User: Ferrous iron transport protein A from a Clostridiales bacterium offers a binder a mixed surface: greasy leucines and alanines sit right beside positively charged arginines and lysines, and exposed strands have backbone groups that want hydrogen-bonding partners. A binder has to cover the grease, answer the charge and pair with the backbone, all at once. I have a 78-residue minibinder as a starting template, and I want to understand what each substitution does to it.
Target sequence: MTLYDAPVGGCYRVVAIYSKPSLKLRLSALGLTKGAQVTVLSRGRSAVVFRVRGARYAAAKGAASCVILSQTRR
Starting binder sequence: PPPPEEKTMEELKEPTGSRRLEFDPERGILILYILKDFLENANEYDKRVLQVLIARIIKENGGEEVIIEIRAVKPNEQ

Co-folded model of the target and the binder:
């Protein structure tokens, strides 16, 4: 599942980012790196709001769709 | 030219606070300042308001790869 598709209110772990290098660098610089924990705070049609490393961000659908998440347990 | 559909948005009198938008060239992201009290007390309507604002910023700033930091601010820092 992707950062854009993940249910709101959940806590997830980043599995991978599949994007062109420039976007991957920007996402990684926020802390969206393999194994990082991410909390999804809200979702709209154009963006998802999430928290990583204590900071709150909104990522547009295209950027958020590149971030692959798994549930933190199991 | 067609009439501006949101020309009266100059009010920008949003319950979200000052609504300042800055660009951080080092990270390639936008920074949106929102009142801390708004973020902490947002009901479902308020969350929709924030999503509408985010959608507008995304549309105006390059679309599907836009990233915004939402930074909480207090109305008085004295």
């Amino acid at each position: 599942m992707t950062l854009y598709d993940a249910p709101v209110g959940g806590c997830y772990r980043v599995v991978a980012i599949y994007s062109k290098p420039s976007l991957k660098l920007r996402l990684s610089a926020l802390g969206l790196t393999k194994g990082a924990q991410v909390t999804v705070l809200s979702r709209g049609r154009s963006a998802v709001v999430f928290r990583v490393r204590g900071a709150r961000y909104a990522a547009a659908k295209g950027a958020a769709s590149c971030v692959i998440l798994s549930q933190t347990r199991r | 030219p067609p009439p501006p559909e949101e020309k009266t948005m100059e009010e920008l009198k949003e319950p979200t606070g000052s609504r300042r938008l800055e660009f951080d060239p080092e990270r390639g992201i936008l920074i949106l300042y929102i009142l801390k009290d708004f973020l902490e007390n947002a009901n479902e309507y308020d969350k929709r308001v924030l999503q509408v604002l985010i959608a507008r910023i995304i549309k105006e700033n390059g679309g599907e790869e836009v990233i915004i930091e939402i930074r909480a601010v207090k109305p008085n820092e004295q």
Which parts of the binder do the work, and how far can the answers be trusted?

Advisor: Every structure and every outcome here is computed; nobody has made these binders or measured their binding. In the model, binder strand 3 (I67 to I70) lies along target residues R56 to A58 and also reaches the target helix at R26, L27 and L30. The loop before it, E64 to V66, meets K20, L23 and the stretch from A60 to A63. Binder helix 3 covers S42 to S46, A58 and A60, while L39 on helix 2 rests on R56.

User: I'm planning to introduce I54P, in the middle of binder helix 3, and I67L, on strand 3. What happens to binding?

Advisor: Binding is predicted to decrease by a large margin, so the template stays as it was. I54 packs on target A58, and P54 does too. I67 covers target R26, L27 and L30; L67 keeps all three and adds A59. The losses are elsewhere: binder Q51 no longer hydrogen-bonds to S42, and I70 leaves V49. Proline fits poorly inside a helix, so I54P is the likelier culprit, though the two substitutions were only modelled together.

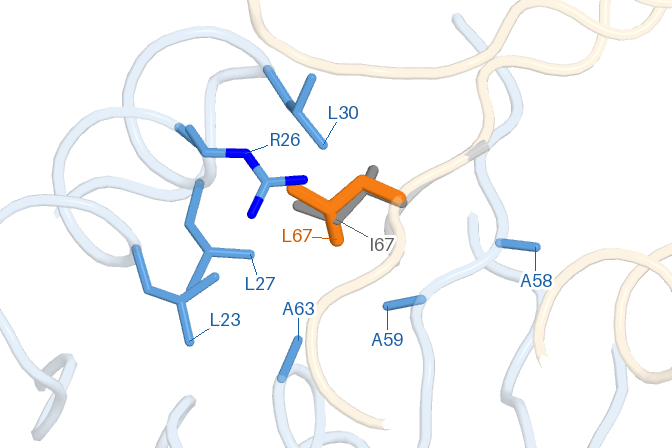
Close-up of I67L, with the old side chain gray, the new one orange, and target residues L23, R26, L27, L30, A58, A59 and A63 blue. These views use one predicted model apiece and draw its polar contacts as dashes; the text goes by what most predictions agree on, which may be fewer bonds.

User: True or false: with K7L, in a binder loop, and I29N, on strand 2, the binder no longer binds the target as well as the template.

Advisor: False; it is predicted to bind better, and both substitutions carry forward. Position 7 has no steady target contact with either residue. I29 packs on target L30, whereas N29 only grazes R26, L30 and Y57. Nearby, binder R27 gains a hydrogen bond to Y57, and E64 now packs on G62. Those gains might contribute, but the contacts don't show which substitution matters.

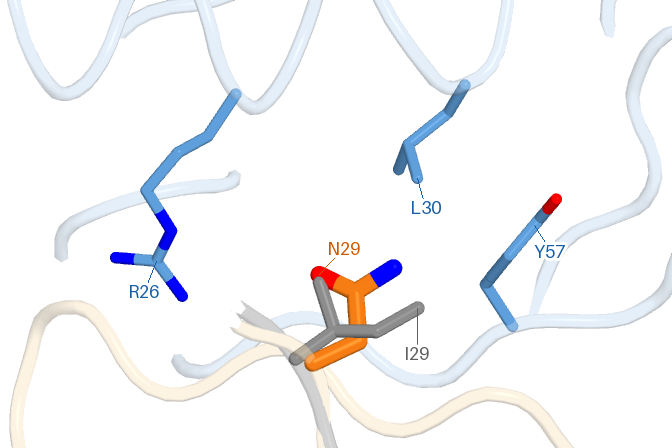
Close-up of I29N beside target residues R26, L30 and Y57.

User: What consequence do P15A, on binder helix 1, and Q51L, on helix 3, have for the binding of the binder to the target?

Advisor: Binding is predicted to become stronger, and the template now includes both. Position 15 has no steady contact before or after. Q51 hydrogen-bonds to target S42 and, through its side chain, to the backbone of G44, while packing on R43 and G44. L51 gives up both hydrogen bonds and keeps the packing. I70 also loses its contact with V49. A plausible reading is that an apolar side chain suits this spot because it has no polar group to satisfy, but P15A came along with it.

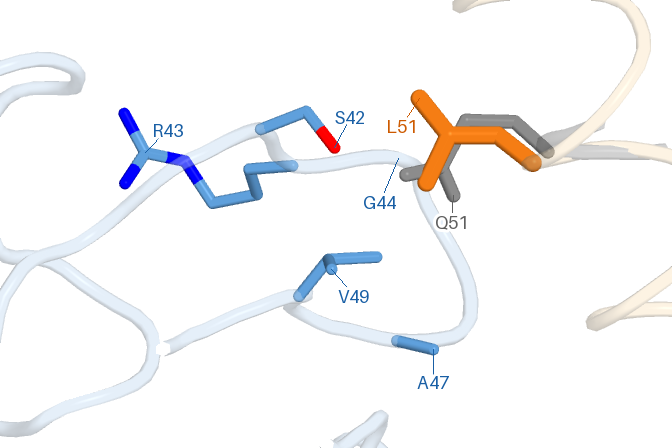
Close-up of Q51L with target residues S42, R43, G44, A47 and V49.

User: Is binding gained or reduced with E64W, in the loop before strand 3, and I70R, near the strand's end?

Advisor: Reduced, and by a lot, according to the prediction; the template is kept. E64 pairs backbone to backbone with target G62 and A63, and its side chain hydrogen-bonds to the backbone of G62 and packs there. I70 pairs with the backbone of R56 and packs on that residue. For the new design, the model doesn't settle on a trustworthy placement, so its contacts can't be read. One inference is that R70 would bring a second positive charge close to R56.

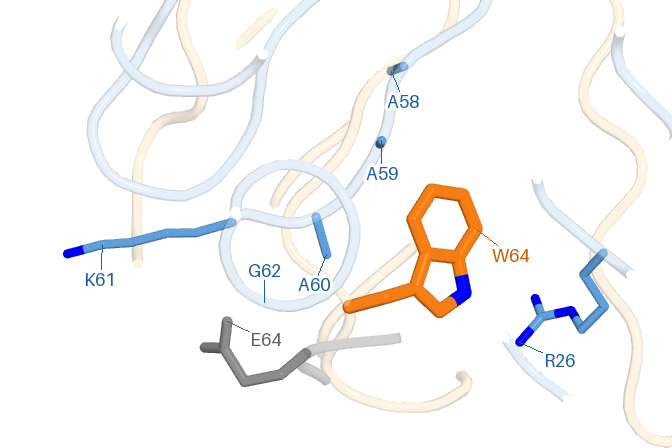
Close-up of E64W, laid onto the earlier design's pose, with target residues R26, A58, A59, A60, K61 and G62.

User: I'm planning to introduce P1N at the binder's first residue, N29I on strand 2 and V49I on helix 3. What happens to binding?

Advisor: Binding is predicted to stay about where it is, so the template doesn't change. Positions 1 and 49 have no steady target contact with either residue. At 29, the asparagine that merely skims R26 and L30 becomes an isoleucine that packs on L30, and I70 regains V49. Those extra apolar contacts bring no predicted benefit overall, which suggests that position 29 is fairly tolerant.

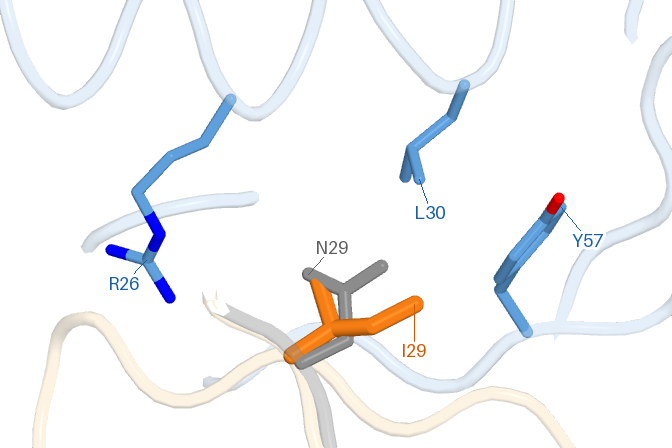
Close-up of N29I with target residues R26, L30 and Y57.

User: True or false: with A55T, on binder helix 3, and I68M, on strand 3, the binder no longer binds the target as well as the template.

Advisor: True; it is predicted to bind less well, and the template stands. A55 lightly touches target S46, and T55 does the same while also reaching A47. At 68, the backbone pairing with A58 survives the change from isoleucine to methionine. Nothing in these contacts explains the drop.

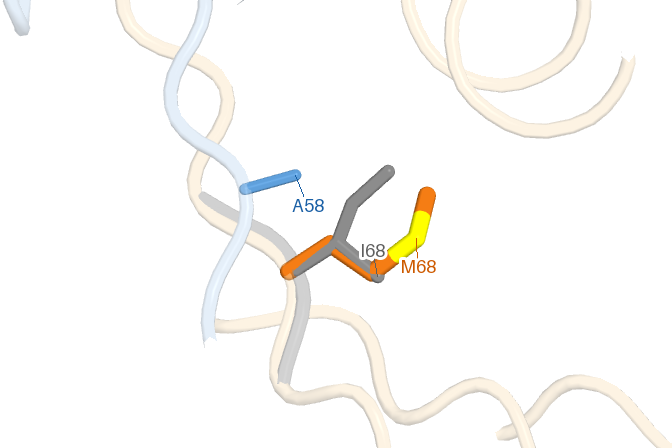
Close-up of I68M next to target residue A58.

User: What consequence do L39F, on binder helix 2, and E65A, in the loop before strand 3, have for the binding of the binder to the target?

Advisor: Binding is predicted to become weaker, and neither is kept. L39 packs on target R56, as does F39. E65 forms a salt bridge with K20, packs on L23 and uses its backbone to hydrogen-bond to R26; A65 retains only that last contact. Neighboring E64 also loses its backbone pairing with G62. The likeliest cause is the missing negative charge opposite K20, though L39F can't be cleared.

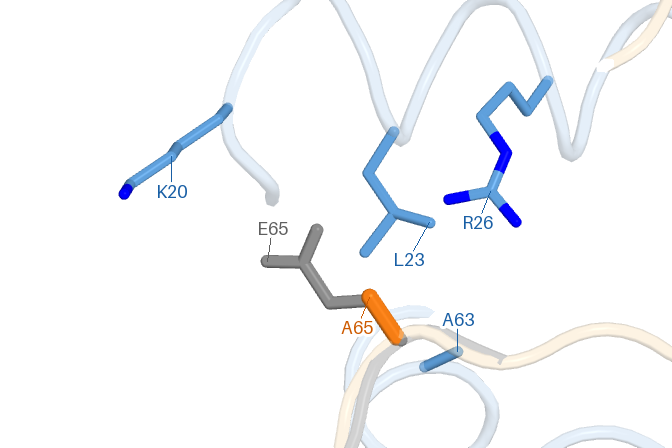
Close-up of E65A with target residues K20, L23, R26 and A63.

User: Is binding gained or reduced with L39Y, on binder helix 2, and A55T, on helix 3?

Advisor: Reduced, by prediction, so the template remains. Y39 keeps the packing on target R56, and its backbone gains a hydrogen bond to that residue. T55 grazes S46 just as A55 does. On contacts alone this looks no poorer than the template, so the cause stays open.

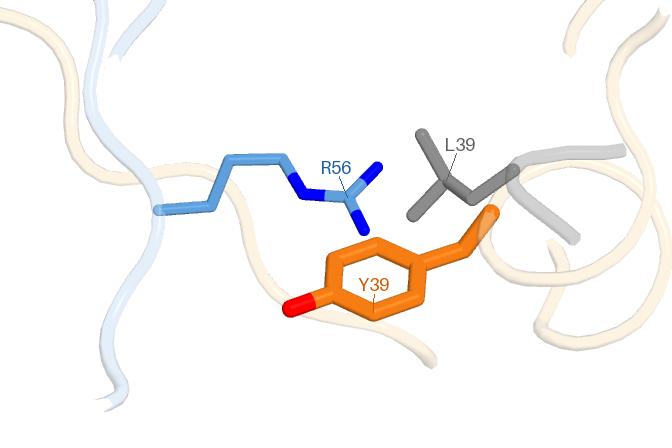
Close-up of L39Y against target residue R56.

User: I'm planning to introduce E65V and V66K, neighbors in the binder loop that leads into strand 3. What happens to binding?

Advisor: Binding is predicted to decrease, and the template is unchanged. E65 gives up its salt bridge to target K20, its packing on L23 and its backbone hydrogen bond to R26; V65 just brushes A60. K66 keeps the backbone pairing with A60 but now lies against R26. E64 loses its contacts with G62, while I70 gains V49. The pattern fits a charge problem: a negative side chain goes and a positive one arrives on a surface that is already positive here.

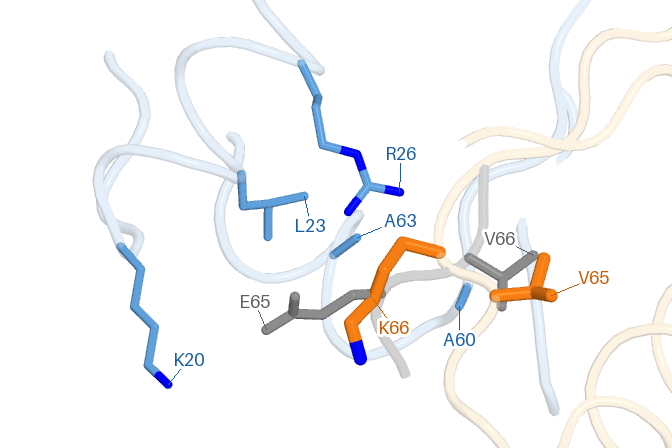
Close-up of E65V and V66K with target residues K20, L23, R26, A60 and A63.

User: True or false: with L39F on helix 2, L51G on helix 3 and E65Q in the loop before strand 3, the binder no longer binds the target as well as the template.

Advisor: True; it is predicted to bind far less well, and the template holds. F39 still packs on target R56. L51 packs on R43 and G44, and G51 has no steady contact at all. Q65 keeps L23 and the backbone hydrogen bond to R26 but loses the salt bridge to K20. Glycine has no side chain to cover the surface and glutamine has no charge, so both losses may count; the design can't separate them.

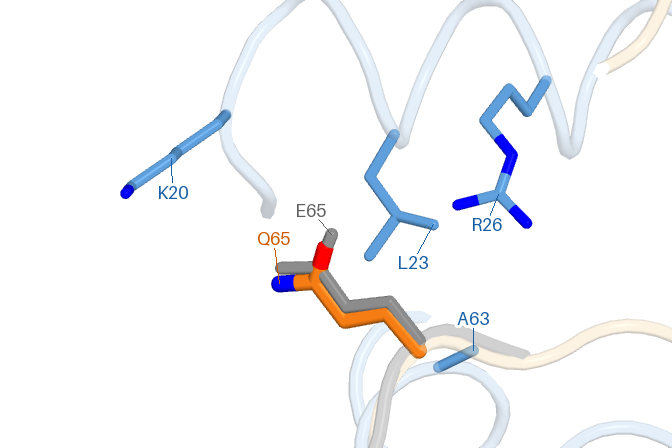
Close-up of E65Q with target residues K20, L23, R26 and A63.

User: What consequence do E64Y, in the loop before strand 3, and I67K, on the strand itself, have for the binding of the binder to the target?

Advisor: Binding is predicted to become much weaker, so the template stays. Y64 still packs on target G62 and pairs with the backbone of A63, but it loses the pairing with G62 and the side-chain hydrogen bond there. K67 reaches R26, L27 and L30, as I67 does, yet sets its positive charge close to that of R26. Backbone hydrogen bonds to R26 from binder G28 and E65 vanish, while I70 picks up V49. Repulsion between like charges is a reasonable partial explanation.

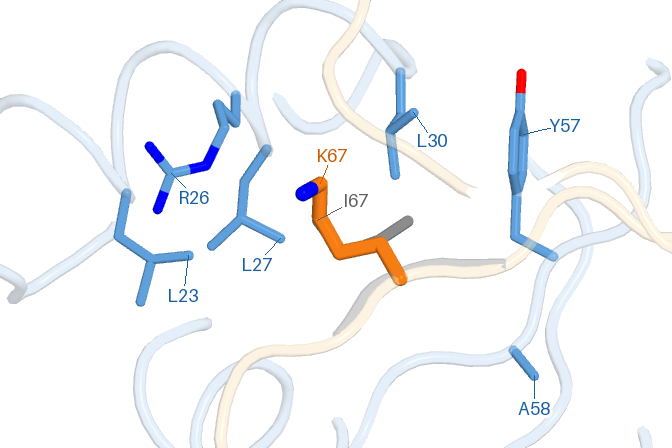
Close-up of I67K with target residues L23, R26, L27, L30, Y57 and A58.

User: Is binding gained or reduced with I58R, on binder helix 3, and E69I, on strand 3?

Advisor: Reduced, and the predicted drop is large; the template is retained. I58 packs on target A60, and R58 covers both S46 and A60. Position 69 packs on Y57 with either residue. There are even gains nearby, with N29 hydrogen-bonding to R26 and I70 touching Y57. More contact doesn't mean better binding: a charged arginine may pay a price for lying against small, apolar A60.

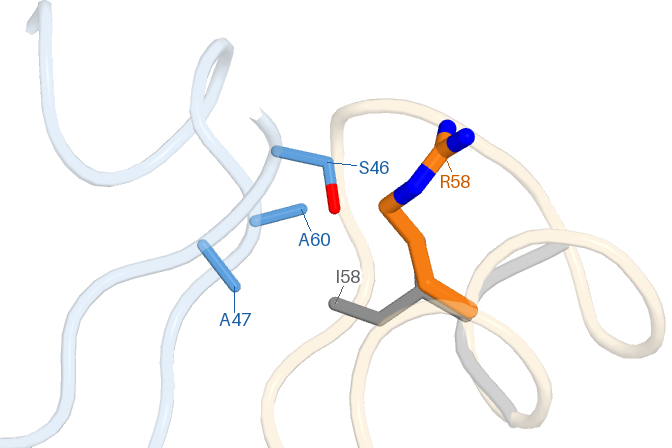
Close-up of I58R with target residues S46, A47 and A60.

User: I'm planning to introduce I67R and I68F, side by side on binder strand 3. What happens to binding?

Advisor: Binding is predicted to decrease sharply, and the template carries on. R67 still packs on target R26 and L30 but drops L27, and its charge sits near that of R26. F68 keeps the backbone pairing with A58 and adds packing on it. E65 loses its backbone hydrogen bond to R26, while I70 gains V49. As with lysine at 67, like charges probably hurt, though I68F may share the blame.

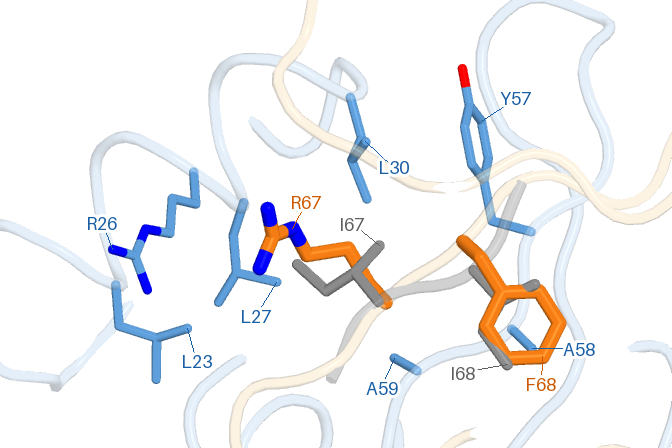
Close-up of I67R and I68F with target residues L23, R26, L27, L30, Y57, A58 and A59.

User: True or false: with G28P, on strand 2, plus G63A and E64D, in the loop before strand 3, the binder no longer binds the target as well as the template.

Advisor: True; it is predicted to bind far less well, and the template is kept. P28 retains the backbone hydrogen bond to target R26 and packs on it as well. Binder residue 63 skims A60 either way. D64 still packs on G62 and pairs with the backbone of A63, but loses the G62 pairing and the side-chain hydrogen bond to the G62 backbone. L39 also comes away from R56. Aspartate is shorter than glutamate, which may explain the lost side-chain bond, but not necessarily the whole drop.

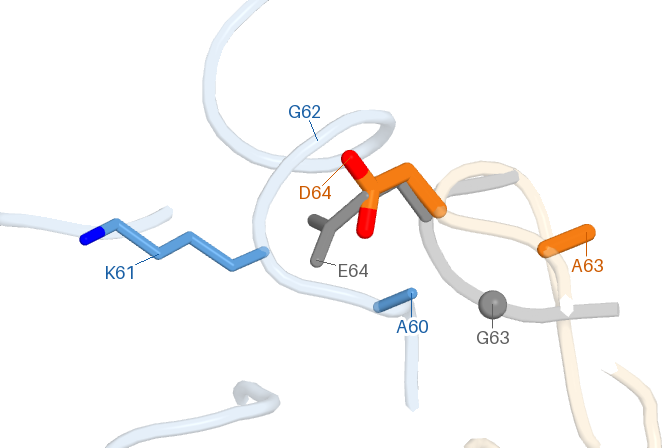
Close-up of G63A and E64D with target residues A60, K61 and G62.

User: What consequence do R27I, in the loop before strand 2, and I58L, on helix 3, have for the binding of the binder to the target?

Advisor: Binding is predicted to become much weaker, leaving the template in place. R27 lightly touches target R26, A29, L30 and Y57, and I58 packs on A60. The model can't place the new design reliably, so what I27 and L58 would touch is unknown. Both replacements are apolar, and nothing here says which one does the damage.

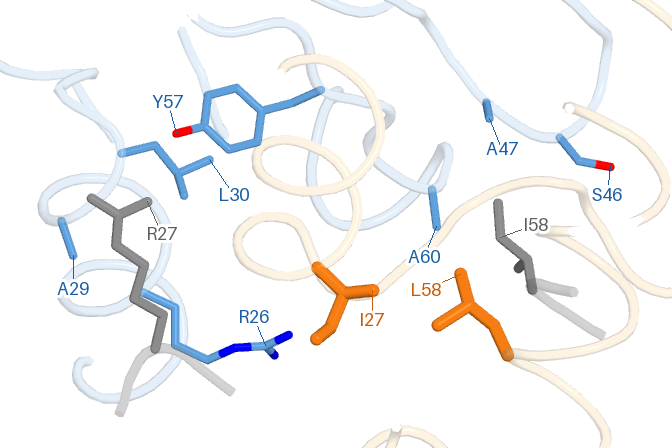
Close-up of R27I and I58L, laid onto the earlier design's pose, with target residues R26, A29, L30, S46, A47, Y57 and A60.

User: Is binding gained or reduced with L51V, on binder helix 3, together with E65H and V66I, in the loop before strand 3?

Advisor: Reduced, in the prediction, and the template survives. V51 packs on target R43 but no longer on G44. H65 keeps L23 and the backbone hydrogen bond to R26 and adds G62, but the salt bridge to K20 is gone. I66 preserves the backbone pairing with A60. E64 loses its side-chain hydrogen bond to the G62 backbone. Losing the negative charge at 65 is again a likely contributor, and valine's smaller size at 51 could be another.

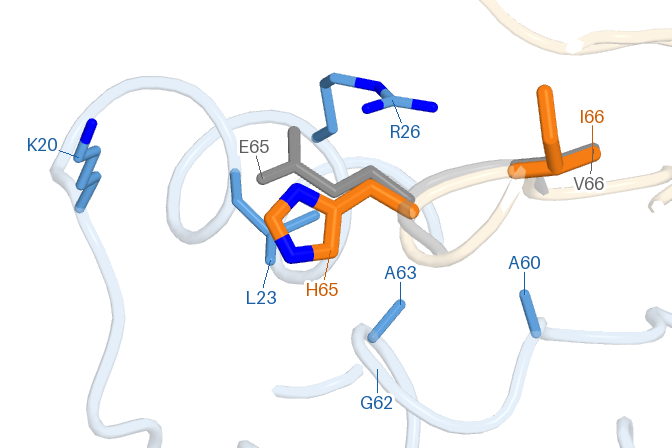
Close-up of E65H and V66I with target residues K20, L23, R26, A60, G62 and A63.

User: I'm planning to introduce S18N and E26K, both in binder loops, and V49I on helix 3. What happens to binding?

Advisor: Binding is predicted to increase, and all three substitutions join the template. None of these positions has a steady target contact, before or after. V49I was also in the earlier design that came out level with its template, so it has no clear benefit of its own. The contacts don't explain the gain.

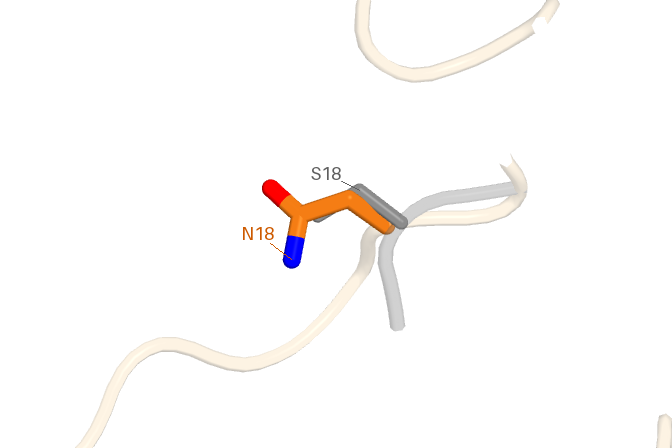
Close-up of S18N, which has no target residue close enough to be drawn.

User: That is my last substitution. Which design comes out on top?

Advisor: The one just described is the best overall. It carries K7L, P15A, S18N, E26K, I29N, V49I and Q51L, and it is predicted to bind far better than the starting design.
Final binder sequence: PPPPEELTMEELKEATGNRRLEFDPKRGNLILYILKDFLENANEYDKRILLVLIARIIKENGGEEVIIEIRAVKPNEQ

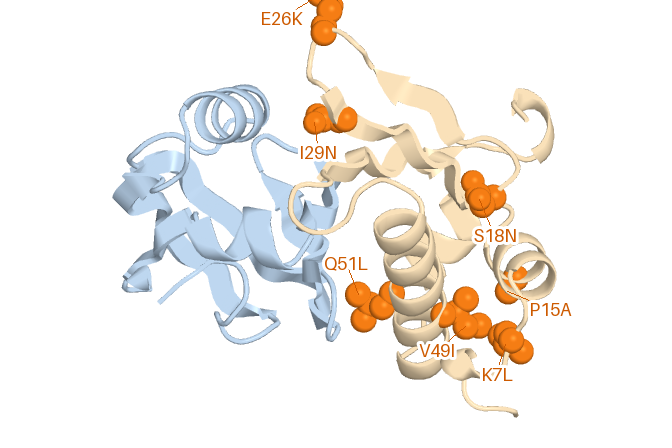
The whole final complex, with the target pale blue, the binder pale orange, and the side chains that differ from the start shown as orange spheres.

User: So what does this target want from a binder?

Advisor: The predictions favor an apolar strand 3 with a negative charge just ahead of it. At 67, isoleucine covers R26, L27 and L30 on the target; both designs with a positive charge there fare far worse. At 70, isoleucine packs on R56, and the one design with arginine there also falls far behind. The backbone of strand 3 pairs with R56 and A58, but keeping those bonds doesn't rescue a design with poor side chains.

In the loop, glutamate at 65 is the most consistent choice. Alanine, valine, glutamine and histidine all lose the salt bridge to K20, and every design carrying one is predicted to be worse, though always with other substitutions present. Glutamate at 64 also looks worth keeping, since tryptophan, tyrosine and aspartate all appear in far weaker designs.

On helix 3, the predictions favor leucine at 51 against R43 and G44, with isoleucine at 54 on A58 and at 58 on A60. Proline at 54, arginine or leucine at 58, and glycine or valine at 51 all belong to losing designs, none tested alone. Leucine at 39 on R56 is the safer choice over phenylalanine or tyrosine, with the same doubt.

Position 29 accepts asparagine or isoleucine with little predicted difference. Finally, some of the predicted gain comes with substitutions that never touch the target, so contacts are a guide to this site and not a full account of it. What to avoid is clearer: added positive charge near R26 and R56, and the loss of the negative charge that faces K20.